Engineer: The target is holo-[acyl-carrier-protein] synthase from Atribacterota: MKQGILVGVDIVEIERVEKAVERFGDRFLNRLFLEEELSFYRSPGRRREGIAALFCGKEAVKKLFLSKNFLLPWRQVKIEHTSGGKPEVKLSPLVPAFFEEIDISISHSHQFAIAVAIGVEKEGVNNGTG

The starting nanobody, numbered sequentially along its chain, is: EVQLQASGGGFVQPGGSLRLSCAASGSTSGVVYIGWFRQAPGKEREFVSAIRILGKTESYYADSVKGRFTISRDNSKNTVYLQMNSLRAEDTATYYCAPDRSSPSFEDLDYWGQGTQVTVSS

In silico complex, binder last:
Amino acid sequence: MKQGILVGVDIVEIERVEKAVERFGDRFLNRLFLEEELSFYRSPGRRREGIAALFCGKEAVKKLFLSKNFLLPWRQVKIEHTSGGKPEVKLSPLVPAFFEEIDISISHSHQFAIAVAIGVEKEGVNNGTG
Amino acid sequence: EVQLQASGGGFVQPGGSLRLSCAASGSTSGVVYIGWFRQAPGKEREFVSAIRILGKTESYYADSVKGRFTISRDNSKNTVYLQMNSLRAEDTATYYCAPDRSSPSFEDLDYWGQGTQVTVSS
């Protein structure tokens, strides 16, 4: 049997995210992002695009979960990076295990960030869920 | 912090319509989506619909309500609506609205609020 493949995609103007950060300050960032996520972008030269990319990445994953009728809270998904810089998706244990695998790709120009999340659906009950 | 209050529930016959309101007060900082959820007696809370309120408006629906329910937003009143048409008995539930940001606990009653009862019966 084929497993379902679902996709979430988001594109955002970096300037719009930057303006939201300016208007709402650290409270905005802390409501959307985990400290571990923000710490990856502490370097001044990466912060602006990095925050927009992070926003976009989490949005892509949230849209993936909306296709499963689940509104994923911002802080229950985490975008981590491997030593080589590849983004990886980590989910809180509280999130339903709809997917046996989720992968993500994030890219940006000077003006836009884009993210694509792909999920491979689980079929049936799984003994190791959790 | 944002405070969301659901209202507009009631008793309606099958095939009828209701419009629910979700009024926001307090700070909407960090709220990107507002969602509608419902819980019938003896069942788990389930997703109904969501609308993106930050930036470009986008709307999402659970398969069970798609084509019958419409989520919308009144820019001037900081209010999200759920127009429910062609109501069925299985739509009977307490309806809640909630933001997509994290809370201290998903079972936190203060997070979900009181909800509004919708009863669809002959």
């Amino acid at each position: 049997m084929k497993q379902g493949i679902l996709v979430g995609v988001d594109i955002v103007e970096i300037e719009r995210v930057e303006k939201a950060v300016e208007r709402f300050g650290d409270r905005f960032l802390n409501r959307l992002f985990l400290e571990e996520e923000l710490s990856f972008y502490r370097s001044p030269g990466r912060r602006r695009e990095g925050i927009a990319a992070l926003f976009c990445g989490k949005e892509a994953v949230k849209k993936l979960f909306l296709s499963k009728n689940f509104l994923l809270p911002w802080r229950q998904v985490k975008i981590e990076h491997t030593s080589g810089g590849k983004p990886e998706v980590k989910l809180s244990p509280l999130v339903p295990a709809f997917f046996e695998e989720i992968d993500i790709s994030i890219s940006h120009s000077h003006q836009f960030a884009i993210a694509v999340a792909i999920g491979v659906e689980k079929e049936g009950v799984n003994n190791g869920t959790g | 912090e944002v405070q969301l209050q659901a209202s507009g529930g009631g008793f309606v016959q099958p095939g009828g319509s209701l419009r629910l309101s979700c009024a926001a007060s307090g700070s909407t900082s960090g709220v990107v989506y507002i969602g509608w959820f419902r819980q019938a007696p003896g069942k788990e809370r389930e997703f109904v619909s969501a609308i993106r309120i930050l930036g470009k408006t986008e709307s999402y629906y659970a398969d069970s309500v798609k084509g019958r329910f419409t989520i919308s937003r009144d820019n001037s009143k900081n209010t999200v609506y759920l127009q429910m048409n062609s109501l069925r008995a299985e739509d009977t539930a307490t309806y809640y609205c909630a933001p997509d940001r994290s809370s201290p606990s998903f079972e936190d009653l203060d997070y979900w609020g009181q909800g509004t009862q919708v009863t669809v019966s002959s």

Analyst: All structures and outcomes here are computed predictions, with no experimental confirmation.

Engineer: Is binding lost with G to W at position 35 and D to M at position 100 of the binder?

Analyst: Yes, predicted binding declines sharply. In CDR3, D100 forms a salt bridge with target K62, rests against L71 and hydrogen-bonds to W74, while G35 in CDR1 grazes target L71. The variant has no reliable pose, so lost charge and added bulk are both possible causes.

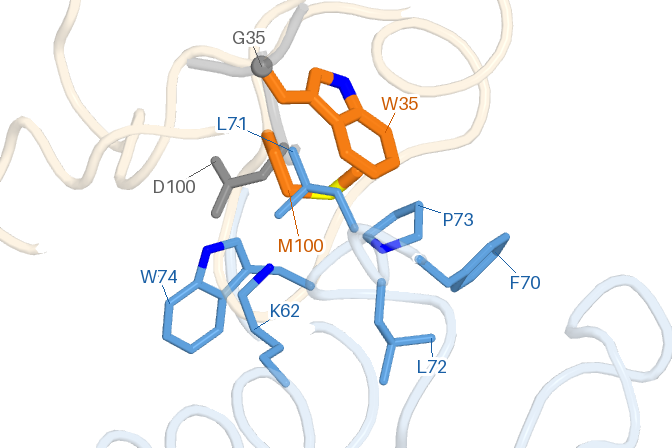
Mutations to W35 and M100, overlaid on the earlier pose near target K62, L71 and W74, with old side chains gray, new ones orange and target residues blue. Dashes in these pictures mark polar contacts in a single prediction; only those that persist from model to model count as bonds in the text.

Engineer: Is binding worse or better with D to W at position 100 and F to L at position 106?

Analyst: Much worse, as modelled. The pose changes, and neither new CDR3 residue keeps a stable contact. D100's interactions disappear along with F106's packing against target P73.

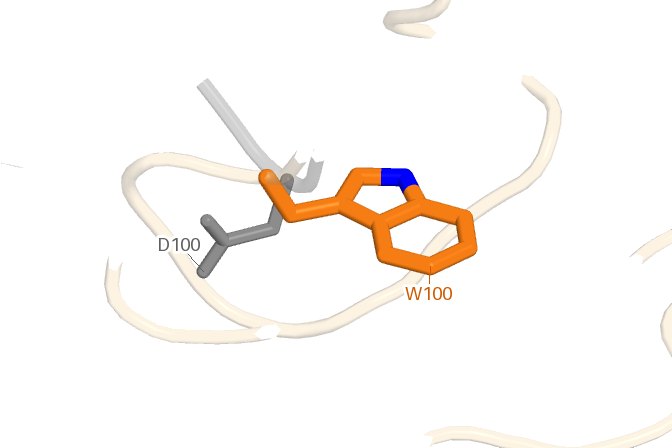
D to W at position 100, with the old binder overlaid on the new pose and no target residue near enough to draw.

Engineer: Do D to Y at position 100 and S to T at position 102 weaken or strengthen binding?

Analyst: They greatly weaken predicted binding. S102 in CDR3 only skims target P73, W74 and R75, and the variant cannot be placed with confidence. Tyrosine cannot replace the salt bridge to target K62, though threonine may also contribute.

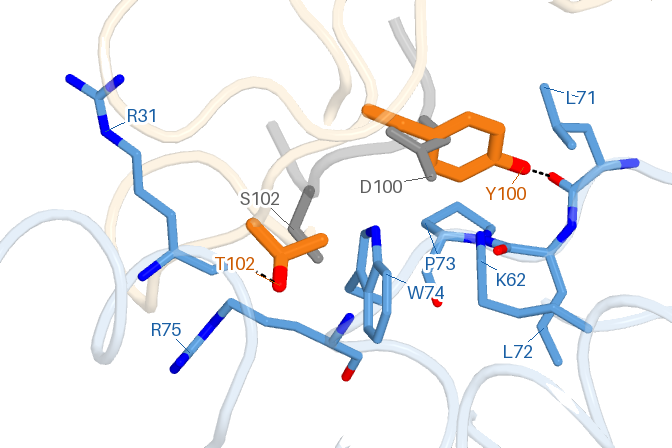
Mutations to Y100 and T102 near target K62, W74 and R75.

Engineer: Good or bad for binding: R to Y at position 52 and D to N at position 100?

Analyst: Very bad, in the prediction. R52 in CDR2 forms salt bridges with target D10 and E59, so both mutations remove a paired charge. Asparagine keeps roughly aspartate's shape, but no dependable pose emerges to show which loss matters.

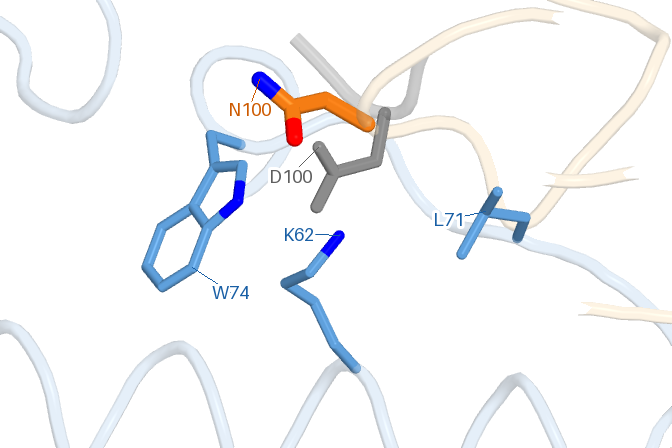
D to N at position 100, overlaid on the earlier pose near target K62, L71 and W74.

Engineer: Is binding lost with V to N at position 32 and L to V at position 54?

Analyst: Yes, computed binding falls steeply. V32 in CDR1 sits against target F55 and W74, and L54 in CDR2 against target F28. The new pose is uncertain, but a polar amide and a shorter side chain plausibly suit this aromatic surface poorly.

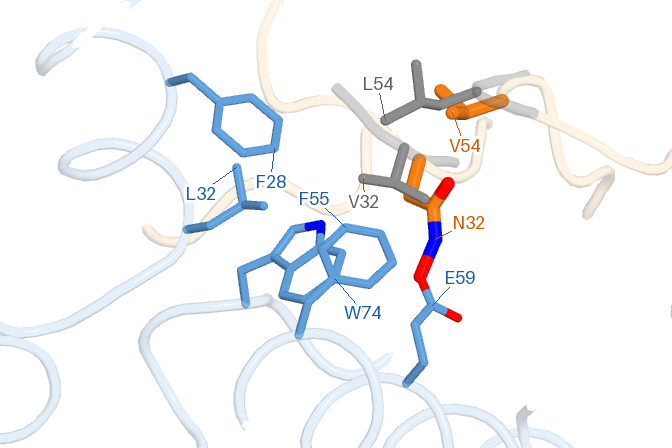
Mutations to N32 and V54 near target F28, F55 and W74.

Engineer: Is binding worse or better with S to D at position 29 and F to Y at position 106?

Analyst: Better, as predicted, and this becomes the parent sequence. In CDR1, D29 keeps serine's packing against target F24 and backbone hydrogen bond to R31, while binder Y106 now only brushes target P73. These contacts don't explain the gain, though an acid may suit the target's nearby R27 and R31.

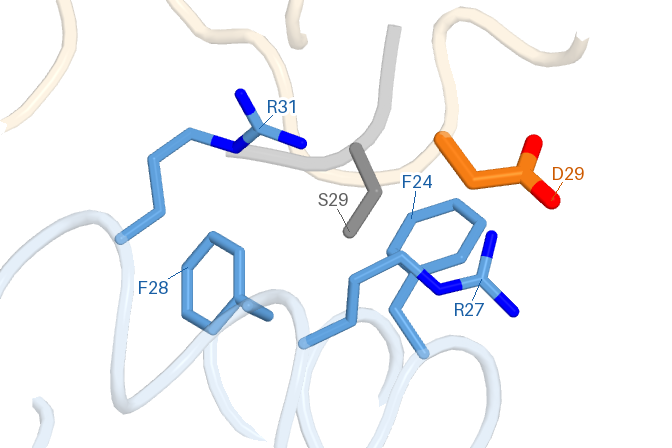
S to D at position 29 near target F24, R27 and R31.

Engineer: Do R to Y at position 52, L to V at position 54 and R to S at position 101 weaken or strengthen binding?

Analyst: They weaken it in the model. Y52 lies against target E59 without arginine's salt bridges, and V54 hardly reaches target F28. Binder Y33 also loses its hydrogen bond to target E59, and D100 its bridge to target K62. S101 removes a positive charge near target R31, apparently too little compensation.

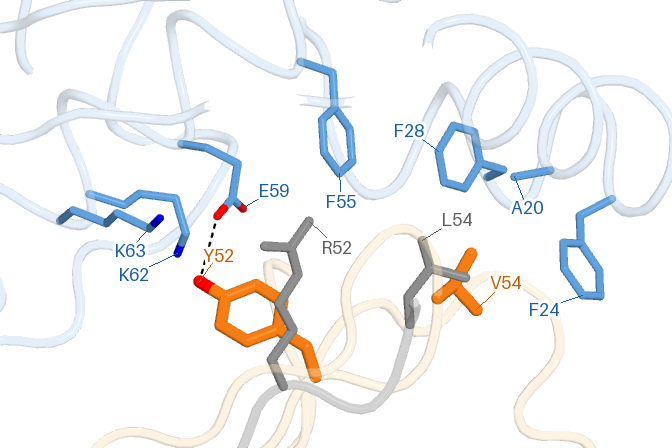
Mutations to Y52 and V54 near target F28, F55 and E59.

Engineer: Good or bad for binding: Y to F at position 33 and P to H at position 104?

Analyst: Bad, by the prediction. In CDR1, F33 still meets target K62 but loses tyrosine's packing and hydrogen bond with target E59. In CDR3, H104 gives up proline's faint contact with target Q76 and L94. The missing hydroxyl is a plausible cause, though it isn't isolated.

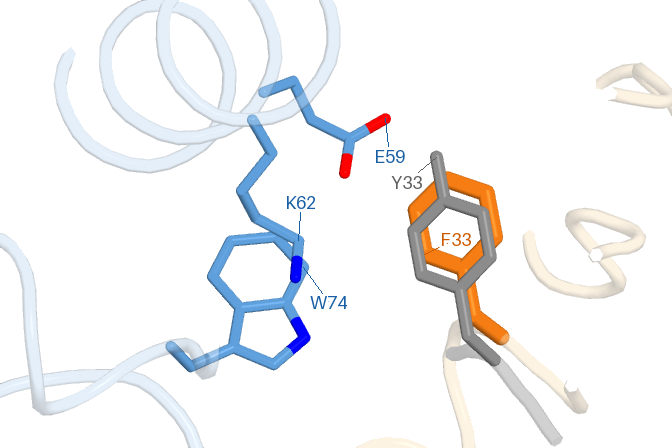
Y to F at position 33 near target E59, K62 and W74.

Engineer: Is binding lost with G to I at position 55 and K to I at position 56?

Analyst: No, predicted binding improves, making this the parent sequence. These CDR2 positions previously offered almost no contact. Now I55 nestles against target R16, V17 and F55, with a backbone hydrogen bond to R16, which binder I56 also grazes. The added nonpolar packing may outweigh D100's lost contacts with target K62 and L71.

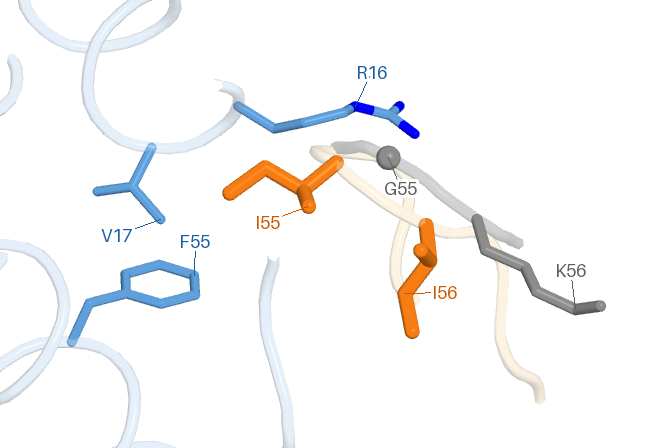
Mutations to I55 and I56 near target R16, V17 and F55.

Engineer: Is binding worse or better with V to T at position 31, Y to M at position 33 and P to T at position 104?

Analyst: Worse, as computed. M33 loses tyrosine's hydrogen bond to target E59 and its packing across E59, K62 and L71. Binder T31 drops a faint contact with target R31, and T104 sits more loosely on target Q76 than proline. Any of these losses could contribute.

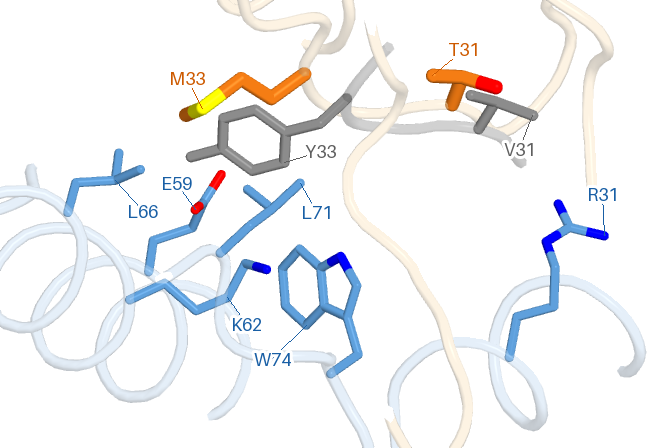
Mutations to T31 and M33 near target R31, E59 and K62.

Engineer: Do D to T at position 100 and Y to H at position 106 weaken or strengthen binding?

Analyst: They are expected to weaken it. T100 loses aspartate's hydrogen bond and close packing with target W74, and binder R101 loses its backbone bond to that residue. H106 gives up light contacts with target L71 and P73. Together, the mutations seem to loosen CDR3.

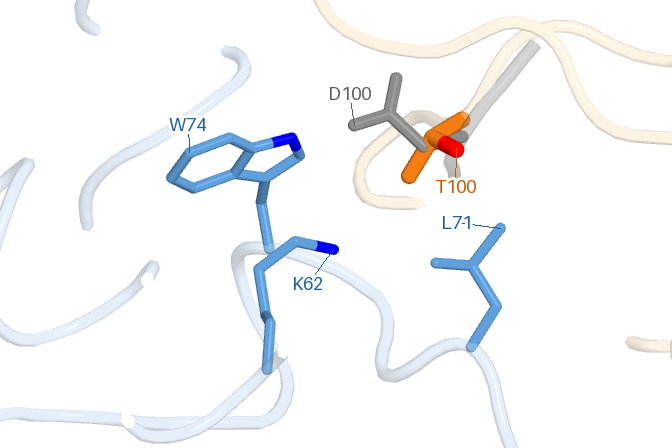
D to T at position 100 near target K62, L71 and W74.

Engineer: Good or bad for binding: G to V at position 30 and Y to F at position 33?

Analyst: Very bad, as modelled. V30 in CDR1 presses against target F24, R27, F28 and R31, a patch glycine only skims. However, F33 cannot hydrogen-bond to target E59, and binder D29, F47 and A62 lose packing. Filling the space beside glycine may displace contacts elsewhere.

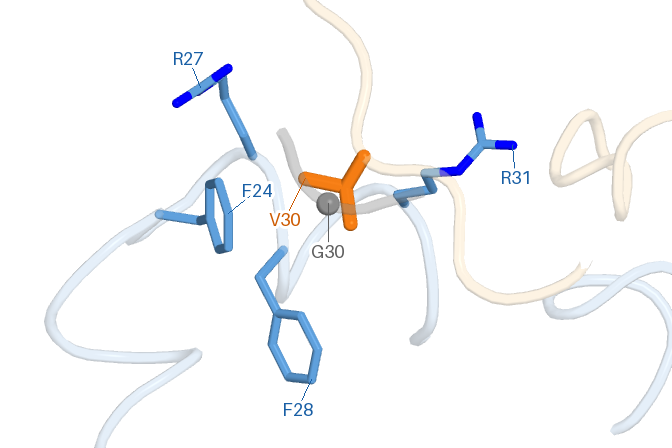
G to V at position 30 near target F24, R27, F28 and R31.

Engineer: Is binding lost with D to E at position 29 and V to L at position 31?

Analyst: No, predicted binding is roughly preserved, and the parent sequence stays. E29 keeps contact with target F24 and adds a salt bridge to R23, while binder L31, like valine, only brushes target R31. The bridge may be offset by Y33's lost packing against target L71.

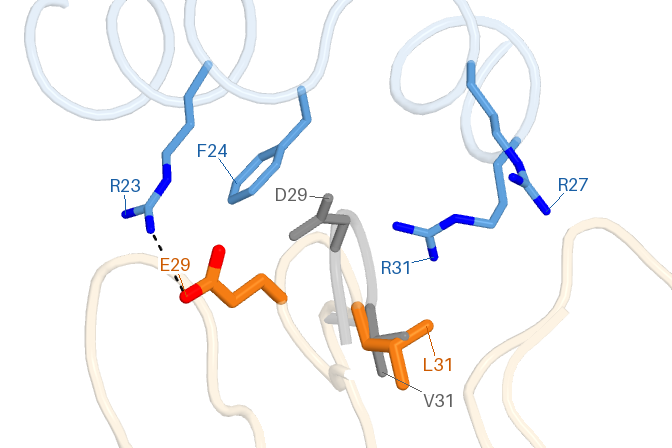
Mutations to E29 and L31 near target R23, F24 and R31.

Engineer: Is binding worse or better with V to T at position 32 and L to H at position 54?

Analyst: Far worse, in the prediction. T32 gains a hydrogen bond to target W74 but loses contact with F55. Binder H54 keeps target F24 but loses F28, and framework contacts with target N69 also go. Polar groups again seem poor substitutes for hydrocarbon against these aromatic rings.

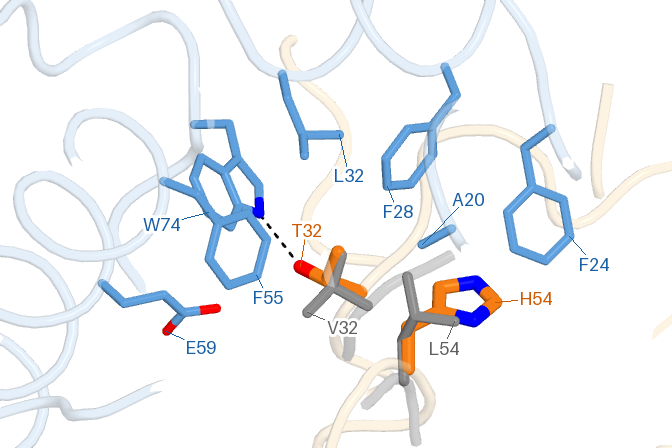
Mutations to T32 and H54 near target F24, F28, F55 and W74.

Engineer: Do G to L at position 30 and S to R at position 102 weaken or strengthen binding?

Analyst: They weaken computed binding. L30 adds packing against target F24, R27, F28 and R31, but binder R102 loses serine's contact with target R31, and R101 loses its backbone bond to target W74. Crowding or charge repulsion could be responsible.

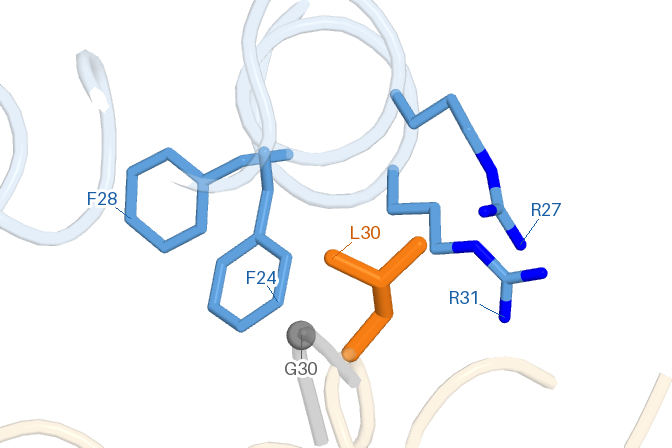
G to L at position 30 near target F24, R27, F28 and R31.

Engineer: Good or bad for binding: D to G at position 100 and S to K at position 105?

Analyst: Very bad for predicted binding, with no trustworthy pose. S105 in CDR3 has no stable contact to lose, whereas D100 holds target W74. Glycine may make the loop too flexible, and lysine may be unwelcome near a basic surface.

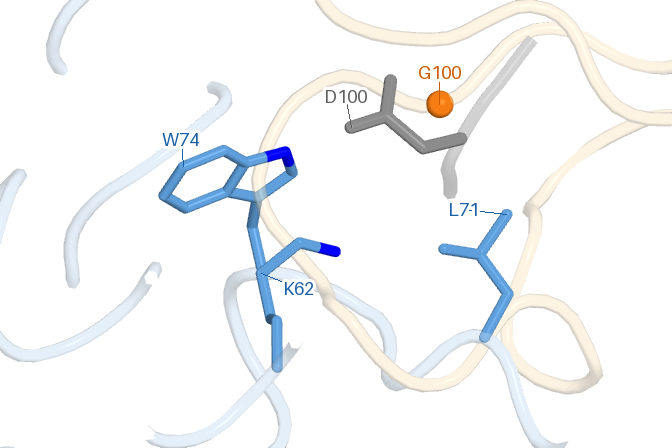
D to G at position 100, overlaid on the earlier pose near target K62, L71 and W74.

Engineer: Is binding lost with D to W at position 29 and D to R at position 100?

Analyst: Yes, modelled binding drops heavily. The two aspartates contact target F24 and W74 respectively, and their replacements leave the pose unresolved. Trading two small acids for bulky residues, one positive, probably conflicts with the target's nearby arginines and lysines.

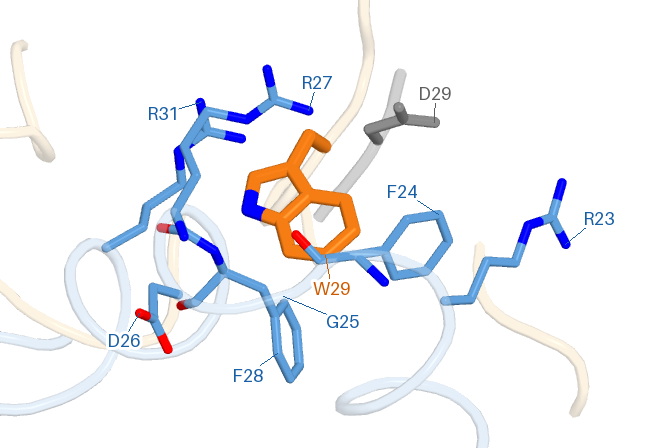
D to W at position 29, overlaid on the earlier pose near target R23, F24 and R27.

Engineer: Is binding worse or better with R to A at position 52, R to D at position 101 and S to L at position 105?

Analyst: Better, as predicted, so this becomes the parent sequence. A52 gives up the salt bridges to target D10 and E59, but also removes a positive charge beside target K63. D101 loses its backbone bond to target W74, and L105 only grazes target L94. Meanwhile, binder L54 and I55 settle against target A20, and V31 against target R31. Less repulsion and closer packing may explain the gain, with no single mutation isolated.

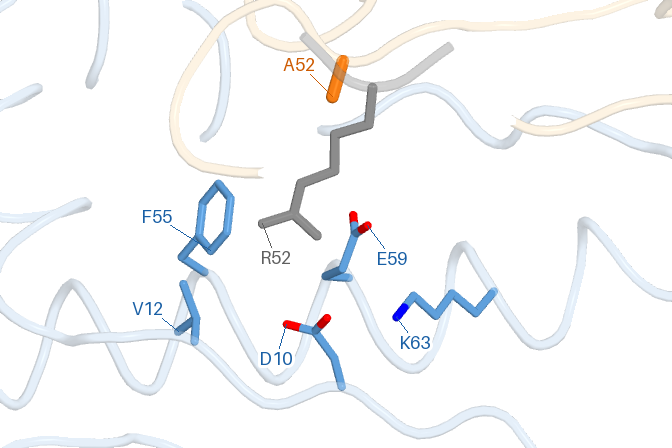
R to A at position 52 near target D10, E59 and K63.

Engineer: Which design is best overall?

Analyst: That variant, which is predicted to bind far better than the start. It carries forward D29, A52, I55, I56, D101, L105 and Y106: EVQLQASGGGFVQPGGSLRLSCAASGSTDGVVYIGWFRQAPGKEREFVSAIAILIITESYYADSVKGRFTISRDNSKNTVYLQMNSLRAEDTATYYCAPDDSSPLYEDLDYWGQGTQVTVSS

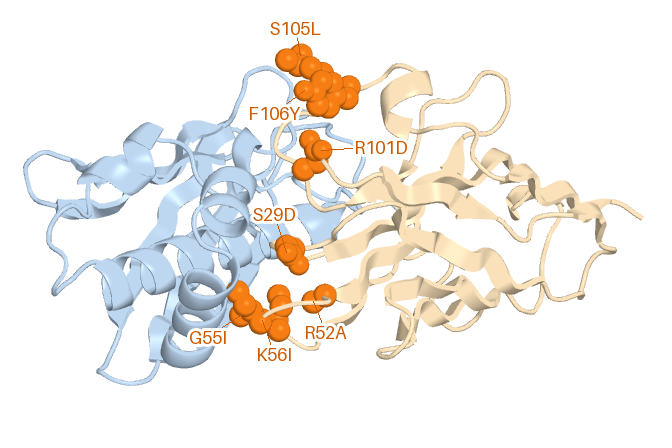
The final complex, with the target pale blue, the binder pale orange and side chains that differ from the start as orange spheres.

Engineer: What does this target want from a binder?

Analyst: The predictions favor aliphatic side chains at binder positions 32, 54, 55 and 56, covering the hydrophobic surface around target A20, F24, F28, F55 and W74. The framework aromatics F37, F47 and Y60 cover target L66 and L71, though no variant tests them.

Around that core, they favor tyrosine at 33 to hydrogen-bond with target E59, aspartate at 100 against target W74, and an acid at 29 near target R23 and R27. Every variant replacing Y33 or D100 fares worse, although always with another mutation present.

They disfavor variants with polar residues at 32 and 54, more bulk at 30, or added positive charge in CDR3. A salt bridge alone is a poor guide: gaining one at 29 brings no clear benefit, and the best design gives up those at 52.